# Designing a minibinder against an HD domain protein

A tryptophan on one of the target's helices marks this site, with a leucine beside it, a phenylalanine on a nearby loop and charged side chains around them. The target is an HD domain-containing protein from the Parcubacteria group, possibly just one domain of it. All structures and binding effects here are computed, not measured.

Target sequence: MTLQDLFAFGSNMTLSAKSFCVKIHIMDHLENLKKKVSDLYLSKNDTRDSWADWLYENHIFLVADKAGELADKYGANRELAMASAMLHDIADAVMSRFTELHEEESFKIAKSFLKESNFSDEEIEIIVVDAMKFHSCRDGNIPKTLEGKVVATADAVTHLSSDFFEHAILEKKKDGMTIPEISLWAIPKIDRDFNTKIFFEDVRKEMISYYEKQKALFQ

Starting binder: MSRLEALIERVRERIEEVDAEGPSEENEQKKAALERMLSHLQKRKAEGDKDEAVIRFLAHLLEHDI

Backbone model:
Amino acid sequence: MTLQDLFAFGSNMTLSAKSFCVKIHIMDHLENLKKKVSDLYLSKNDTRDSWADWLYENHIFLVADKAGELADKYGANRELAMASAMLHDIADAVMSRFTELHEEESFKIAKSFLKESNFSDEEIEIIVVDAMKFHSCRDGNIPKTLEGKVVATADAVTHLSSDFFEHAILEKKKDGMTIPEISLWAIPKIDRDFNTKIFFEDVRKEMISYYEKQKALFQ
Amino acid sequence: MSRLEALIERVRERIEEVDAEGPSEENEQKKAALERMLSHLQKRKAEGDKDEAVIRFLAHLLEHDI
Repeated sequence: MTLQDLFAFGSNMTLSAKSFCVKIHIMDHLENLKKKVSDLYLSKNDTRDSWADWLYENHIFLVADKAGELADKYGANRELAMASAMLHDIADAVMSRFTELHEEESFKIAKSFLKESNFSDEEIEIIVVDAMKFHSCRDGNIPKTLEGKVVATADAVTHLSSDFFEHAILEKKKDGMTIPEISLWAIPKIDRDFNTKIFFEDVRKEMISYYEKQKALFQ
Repeated sequence: MSRLEALIERVRERIEEVDAEGPSEENEQKKAALERMLSHLQKRKAEGDKDEAVIRFLAHLLEHDI
């Protein structure tokens, strides 16, 4: 039974039933987006980084779940925060992260997937032009919306509190890099995650010991 | 000139650019990272190690993250 069928047959539906139908509709947008993200990663691509499968299995949806949790806690739009988190590095599915076109391709893929998942132009603007564009918080370019700040925080927290950097070491060693070379990438990223990308002081305080632990991997 | 040699020269140029901007905590950190990168590239050159994937990664890092 579709949502339209439910509304057609339930013209005198109770308030509880109408609230349930609205929740199903909202979940359909985000679930459709999640399916598109998953399908892109599962299609495999020989030109992407070898760790992209790990990122799909262990990172991108963990960031989305954290973004949803933070959105609820700090009053941001949960759907927009979770959508932004799923998409923020989506070009990883189709190319190396260190390709010049990675950001531009991420925006292109995200706009397409969001439109096909029935997000409005206003929602797409928040997701792509603020949350995705500024999630890395480089050179003073930080998110302007609460949703963007939630996503940047969720991304940083997930890096600091998981095995992300331990796994990055494993994968980059397979590529022939040494720990000192990996640290040239990792240490500035860990510092930016902790010092710049966390927008809620309670959250940043919780990350202090994780921050020190991640830095210690590169000593 | 090889890709590795070109990257070494580009790192030296970036160090000079950072020096020309003057002292600051940010610039001291950038210079330290650039000097570490230079040291590792010179070591790879001395050992004859021209791994193209590593060189491409470090070149991208130089232009976009440091």

The binder is a helical minibinder of 66 residues. Higher residue numbers belong to the target, and the rest are the binder's unless stated. Each design modifies the running best, initially the starting binder, and is compared with it.

## Design 1

What happens with leucine in place of Asp65, which forms a salt bridge from the end of the binder's third helix to the target's Arg138?

The design scores about level with the start and is not kept. Leu65 finds no lasting partner, and the binder's Glu26 comes near the similarly charged Asp139. The salt bridge seems dispensable at this stage.

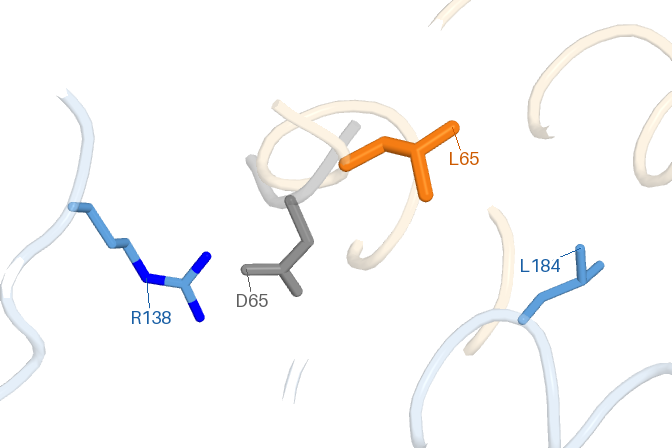
Leucine in place of Asp65 near the target's Arg138 and Leu184, with the old side chain gray, the new one orange and target residues blue. Only one of the repeated predictions is pictured each time, with dashes for its possible hydrogen bonds; the discussion ignores those that don't recur across predictions.

## Design 2

On the third helix, Ala53 has no steady contact, while Phe57 rests against the target's Phe98, Met177 and Trp185. How does the binder fare with lysine in place of Ala53 and glutamine in place of Phe57?

It scores far above the start and becomes the running best. Lys53 forms a salt bridge with Asp175. Gln57 gives up Trp185 but still packs against Phe98 and Met177, and hydrogen bonds to Lys172 and Asp175. An amide plausibly suits this partly polar spot better than a ring does, though the two changes are not separated.

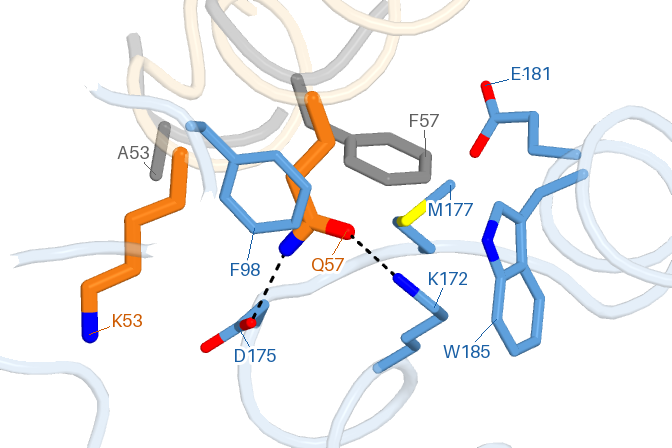
Glutamine in place of Phe57 and lysine in place of Ala53, with the target's Phe98, Lys172, Asp175, Met177 and Trp185.

## Design 3

What follows from glycine in place of Asp51, histidine in place of Arg56 and asparagine in place of Leu61? Asp51, in a loop, grazes the target's Asp175 and Gly176. Arg56 lies against Phe98 and hydrogen bonds to Thr99, and Leu61 covers Leu184 and Trp185.

This design is expected to be a much weaker binder and is dropped. Gly51 has no steady contact, His56 bonds to the backbone of Phe98, and Asn61 retains only Trp185. A polar amide on a hydrophobic patch is a likely cost, but any of the three changes could contribute.

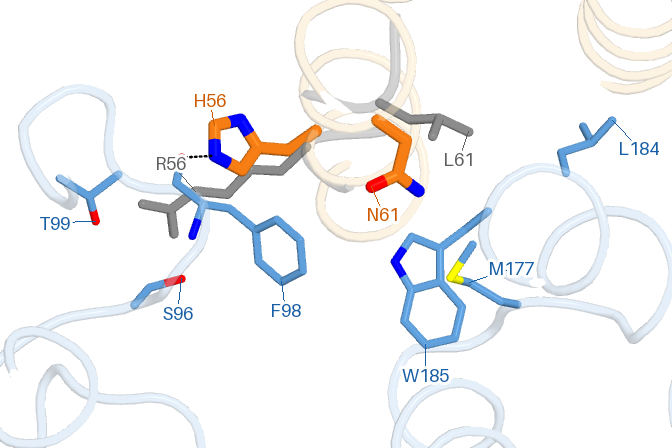
Asparagine in place of Leu61 and histidine in place of Arg56, with the target's Phe98, Thr99, Leu184 and Trp185.

## Design 4

Leu61 packs against the target's Leu184 and Trp185. What does valine in place of Leu61 do?

The design scores above the running best and replaces it. Val61 holds both partners, and the binder's Leu58 now reaches Met177 and Glu181. The shorter side chain may let the helix settle closer while keeping the patch covered with hydrocarbon.

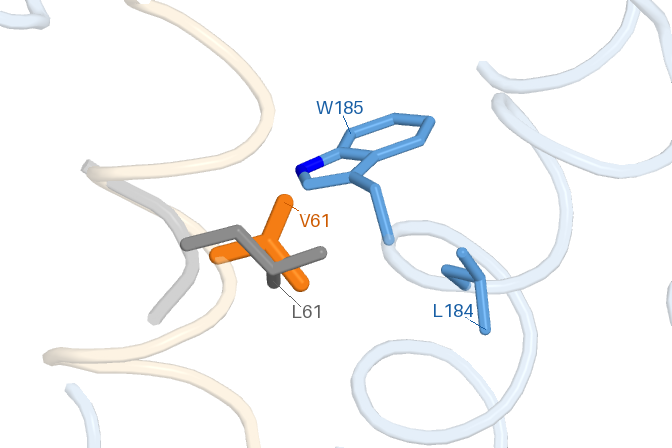
Valine in place of Leu61, with the target's Leu184 and Trp185.

## Design 5

On the third helix, Val54 sits against the target's Gly176 and Met177, Arg56 against Phe98, and His64 makes a backbone hydrogen bond with Arg138. What is the effect of glutamate in place of Val54, lysine in place of Arg56 and threonine in place of His64?

A weaker binder is expected, so the running best stays. Glu54 lies near the negative Glu181, Lys56 only brushes Phe98, and Thr64 makes its backbone bond with Arg192. The binder shifts, gaining contacts with Asp139 and Asn195 while its second helix loses contacts with Gly176, Pro180 and Leu184. Repulsion at position 54 is a plausible cause, though not an isolated one.

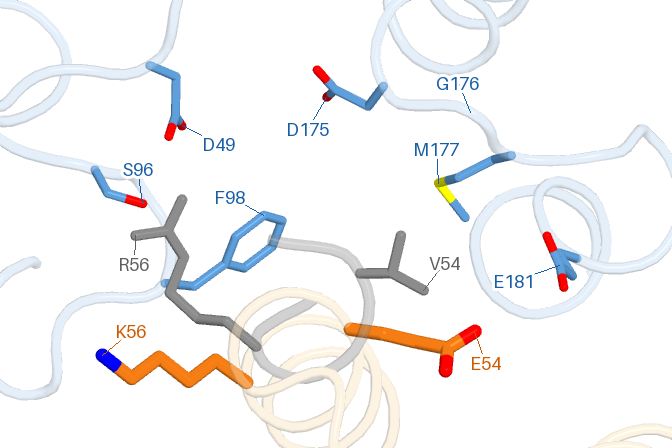
Glutamate in place of Val54 and lysine in place of Arg56, with the target's Phe98, Gly176, Met177 and Glu181.

## Design 6

How does the binder respond to methionine in place of Ala33, serine in place of His40 and asparagine in place of Asp51? On the second helix, Ala33 just reaches the target's Leu184, and His40 leans on Pro180 and Glu181. Asp51 skims Asp175.

The design is expected to be a stronger binder and becomes the running best. Met33 packs against Leu184 and Pro188, and the binder's Arg36 also meets Leu184. Ser40 hydrogen bonds to Glu181, and Asn51 to the backbone of Asp175. Fuller hydrophobic cover, new hydrogen bonds and one less acid near Asp175 could all help.

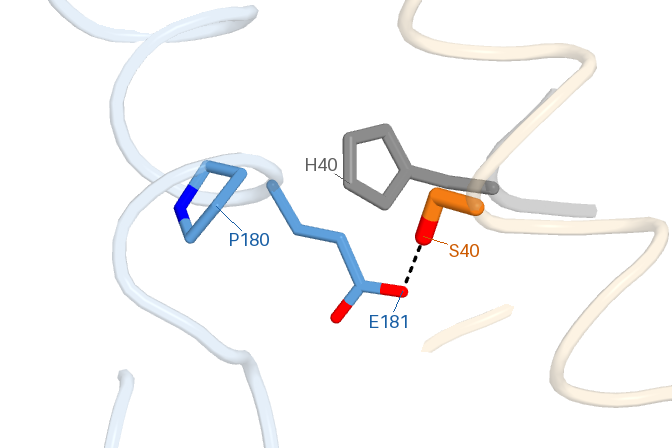
Serine in place of His40, with the target's Pro180 and Glu181.

## Design 7

Glu52 has no steady target contact, while Asp65 now pairs with both Arg138 and Arg192. What comes of proline in place of Glu52 and glutamate in place of Asp65?

The design scores about the same as the running best, and neither change is kept. Pro52 stays clear of the target, and helix starts often tolerate proline. Glu65 preserves both salt bridges and adds packing on Trp185 and Pro188, while Arg36 leaves Leu184.

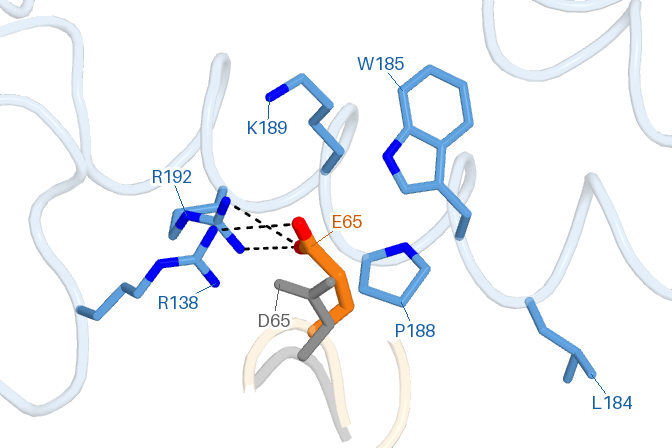
Glutamate in place of Asp65, with the target's Arg138, Trp185, Pro188 and Arg192.

## Design 8

What about glutamate in place of Asp65 alone, at the position that bridges the target's Arg138 and Arg192?

Predicted binding is essentially unchanged, and Asp65 stays. Glu65 reaches both arginines and touches Pro188. Their flexible side chains can probably accommodate either length of acid.

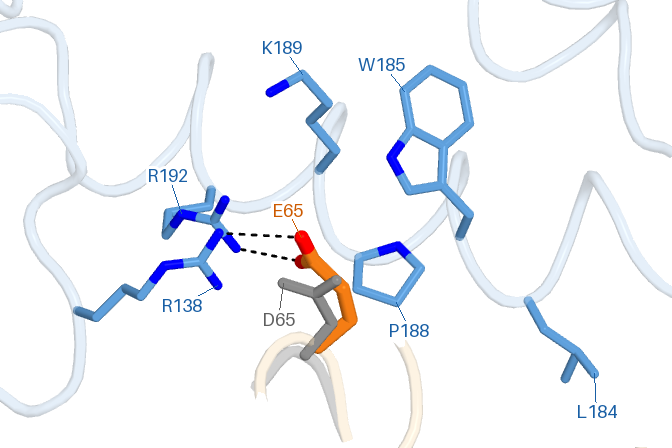
Glutamate in place of Asp65 as a single change, with the target's Arg138, Pro188 and Arg192.

## Design 9

Glu63, on the third helix, has no lasting target partner. Does asparagine in place of Glu63 matter?

This design scores on a par with the running best and is set aside. Asn63 makes only glancing contact with Glu100, so the position probably lies too far out for losing its charge to count.

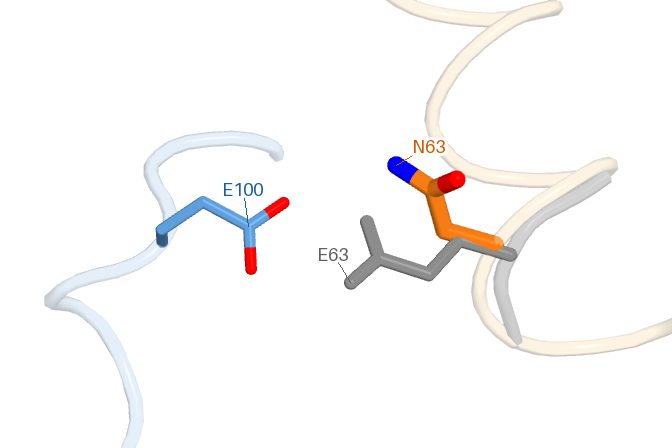
Asparagine in place of Glu63, with the target's Glu100.

## Design 10

What results from lysine in place of Arg56, which now only brushes the target's Ser96 and Phe98, and isoleucine in place of Glu63, which has no steady contact?

No real difference in binding is expected, and neither change carries forward. Lys56 packs against Phe98, while Ile63 finds no partner. Lysine's tolerance here suggests that the other changes lay behind the loss in design 5.

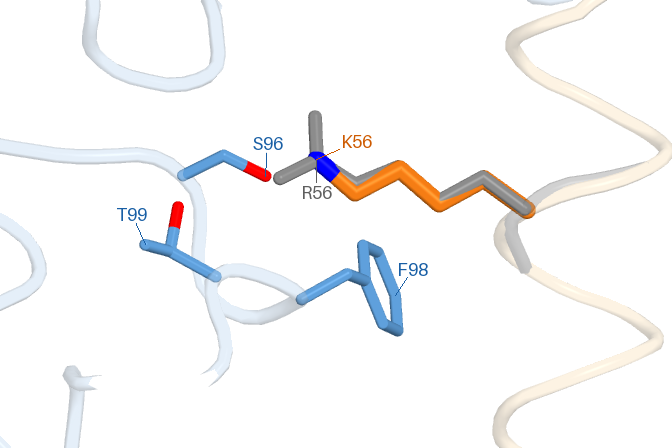
Lysine in place of Arg56, with the target's Ser96, Phe98 and Thr99.

## Design 11

How does leucine in place of Arg56 fare, removing the positive charge that lightly touches the target's Ser96 and Phe98?

It scores level with the running best, which stands. Leu56 has no steady contact, so the arginine's hold on this loop appears to contribute little.

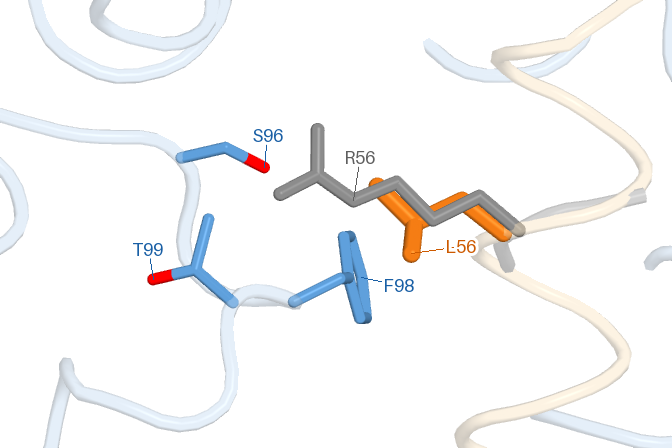
Leucine in place of Arg56, with the target's Ser96, Phe98 and Thr99.

## Design 12

Arg44, on the second helix, hydrogen bonds to the backbone of the target's Gly176 and forms a salt bridge with Glu181. Glu63 has no steady contact. What happens with glutamate in place of Arg44 and aspartate in place of Glu63?

The design scores far below the running best and is discarded. Glu44 loses both interactions and sets its negative charge near Glu181. Met33 and Arg36 leave Leu184, with Met33 moving to Ile187, and Ser40 trades its bond to Glu181 for one to Thr178. Since Asp63 has no partner and that position has tolerated other changes, the charge reversal is the likely cause.

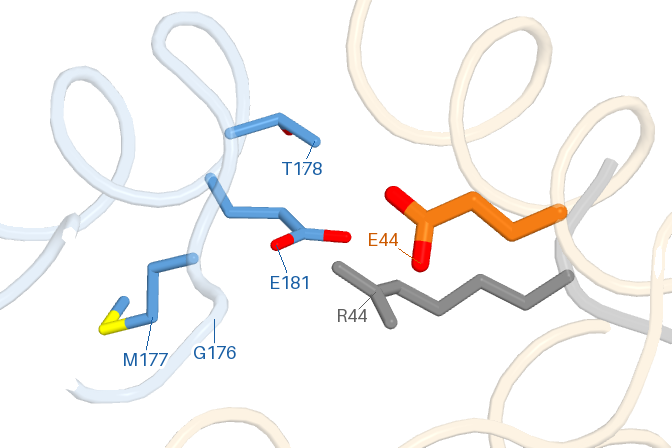
Glutamate in place of Arg44, with the target's Gly176, Thr178 and Glu181.

## Design 13

What is the effect of leucine in place of Arg36, glutamate in place of Asn51 and arginine in place of Glu63? Arg36 hydrogen bonds to the target's Ser183 and packs against Leu184, Asn51 bonds to the backbone of Asp175, and Glu63 is unengaged.

The design is expected to bind about as well as the running best and is not adopted. Leu36 covers Pro180 and Leu184, Glu51 only grazes Asp175, and Arg63 forms a salt bridge with Glu100. The new contacts may offset the lost hydrogen bonds, or none may matter much.

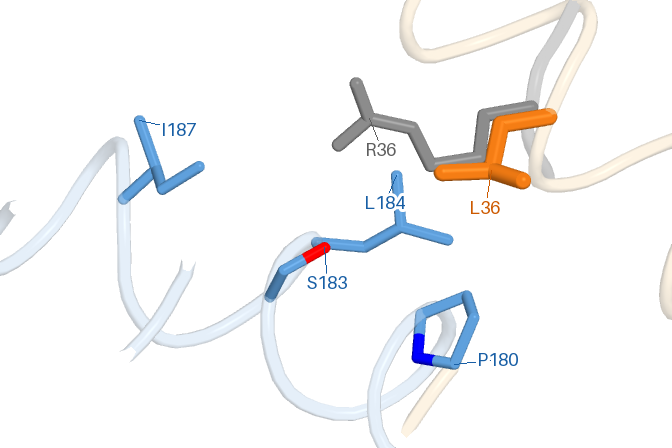
Leucine in place of Arg36, with the target's Pro180, Ser183 and Leu184.

## Design 14

Arg44 holds the target's Gly176 and Glu181, Asn51 bonds to the backbone of Asp175, and Val54 packs against Gly176 and Met177. What follows from lysine in place of Arg44, tyrosine in place of Asn51 and leucine in place of Val54?

This design scores far below the running best and is dropped. Its placement on the target is too uncertain for contacts to explain the result. Lysine may be unable to reproduce arginine's two interactions, or the larger side chains may crowd the target's loop.

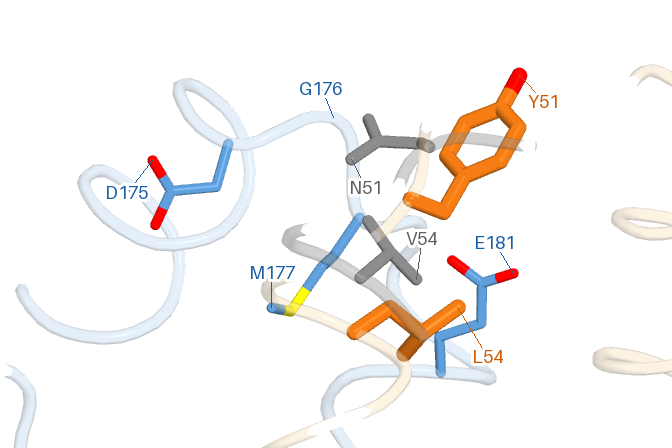
Leucine in place of Val54 and tyrosine in place of Asn51, with the target's Asp175, Gly176, Met177 and Glu181.

## Design 15

Lys53 packs against the target's Asp175 and forms a salt bridge with it. What does asparagine in place of Lys53 do?

Expected binding hardly moves, and Lys53 stays. Asn53 barely reaches Asp175, while Arg56 gains a hydrogen bond to Ser96 and Asp65 touches Pro188. Either these compensate or the salt bridge is worth little.

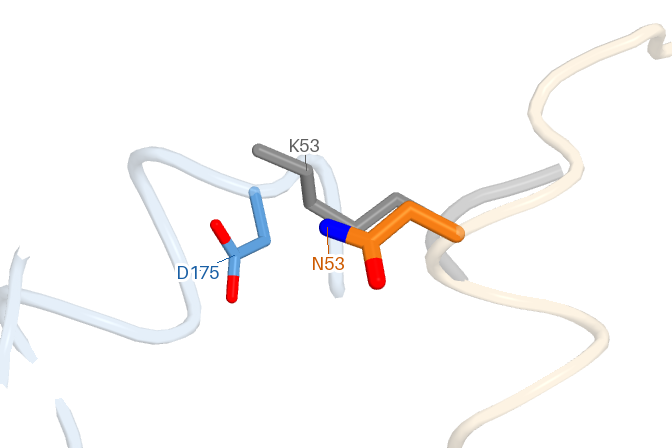
Asparagine in place of Lys53, with the target's Asp175.

## Design 16

What about valine in place of Lys53, which puts a nonpolar side chain where the salt bridge to the target's Asp175 sits?

The design ties approximately with the running best and is not kept. Val53 still packs against Asp175, without pairing charges. Exposed salt bridges often add little because water competes for both partners, which may apply here.

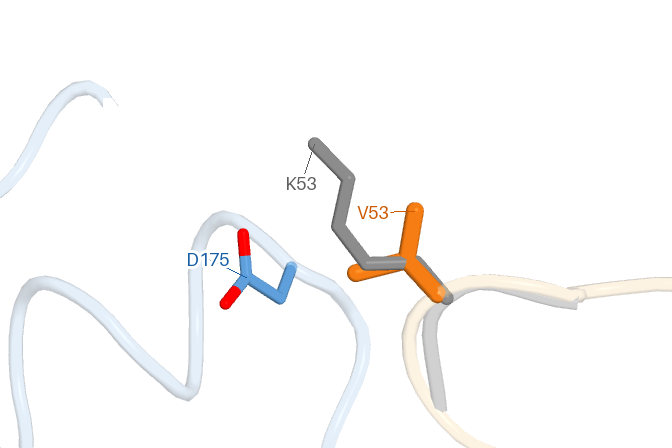
Valine in place of Lys53, with the target's Asp175.

## Design 17

Gln57 packs against the target's Phe98 and Met177 and hydrogen bonds to Lys172 and Asp175, while Leu58 rests on Met177 and Glu181. How does the binder fare with asparagine in place of Gln57 and tyrosine in place of Leu58?

It is expected to be a weaker binder, so both changes are dropped. Asn57 keeps the same partners, and Tyr58 trades Met177 for Leu184. Met37 loses Leu184, Ser40 its packing on Glu181, and Lys53 its salt bridge. The bulky ring may disturb the fit, or the shorter amide may pull the helix out of position.

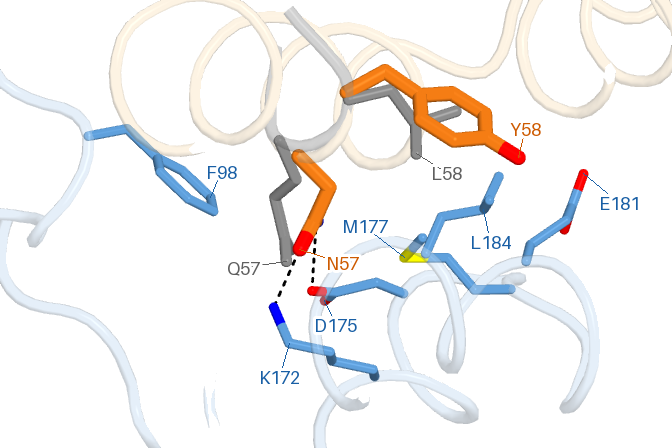
Asparagine in place of Gln57 and tyrosine in place of Leu58, with the target's Phe98, Lys172, Asp175, Met177, Glu181 and Leu184.

## Design 18

What happens with glutamate in place of Lys53, reversing the charge that pairs with the target's Asp175?

The design scores about even with the running best, which remains. Glu53 packs against Asp175 despite the like charges there and on the target's Asp49, and Arg56 bonds to Ser96. Charge at position 53 appears to matter little, which points to Gln57 as the likelier source of the gain in design 2.

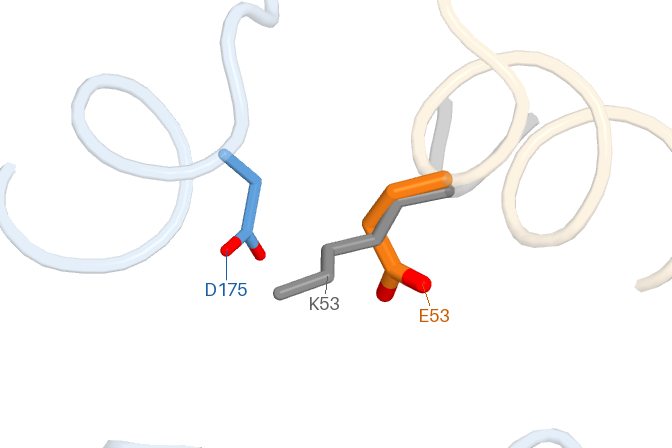
Glutamate in place of Lys53, with the target's Asp175.

## What this target wants from a binder

The best overall is design 6, which carries Met33, Ser40, Asn51, Lys53, Gln57 and Val61. It scores far above the start, and its interface is predicted with confidence.

Final binder: MSRLEALIERVRERIEEVDAEGPSEENEQKKAMLERMLSSLQKRKAEGDKNEKVIRQLAHVLEHDI

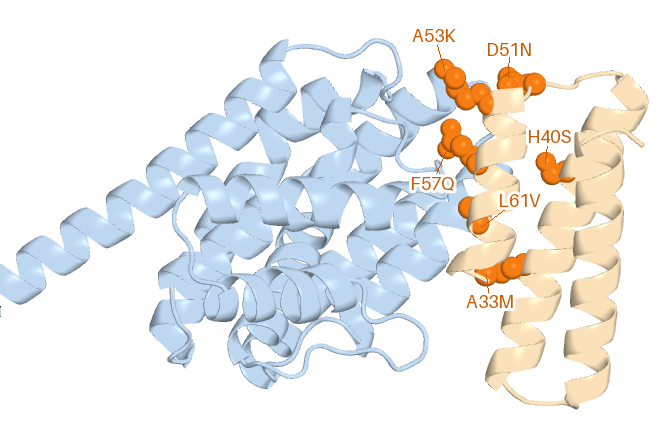
The whole final complex, with the target pale blue, the binder pale orange and side chains that differ from the start as orange spheres.

The predictions favor hydrophobic cover for the target's Leu184, Trp185 and Pro188, supplied by the binder's Met33, Met37 and Val61. The clearest single lesson is valine over leucine at position 61. Around the target's Met177, they favor modest nonpolar side chains, Val54 and Leu58, beside Gln57, which combines packing with hydrogen bonds to Lys172 and Asp175.

They also favor arginine at position 44, linking the target's Gly176 backbone to Glu181. Ser40 and Asn51 add hydrogen bonds nearby, although their individual worth is unresolved. Positions 53, 56, 63 and 65 tolerate varied side chains, and salt bridges there bring no clear predicted gain.

The changes to avoid, each seen only alongside others, are acids at 44 or 54 near the target's Glu181, a polar side chain at 61, and larger side chains at 54 or 58.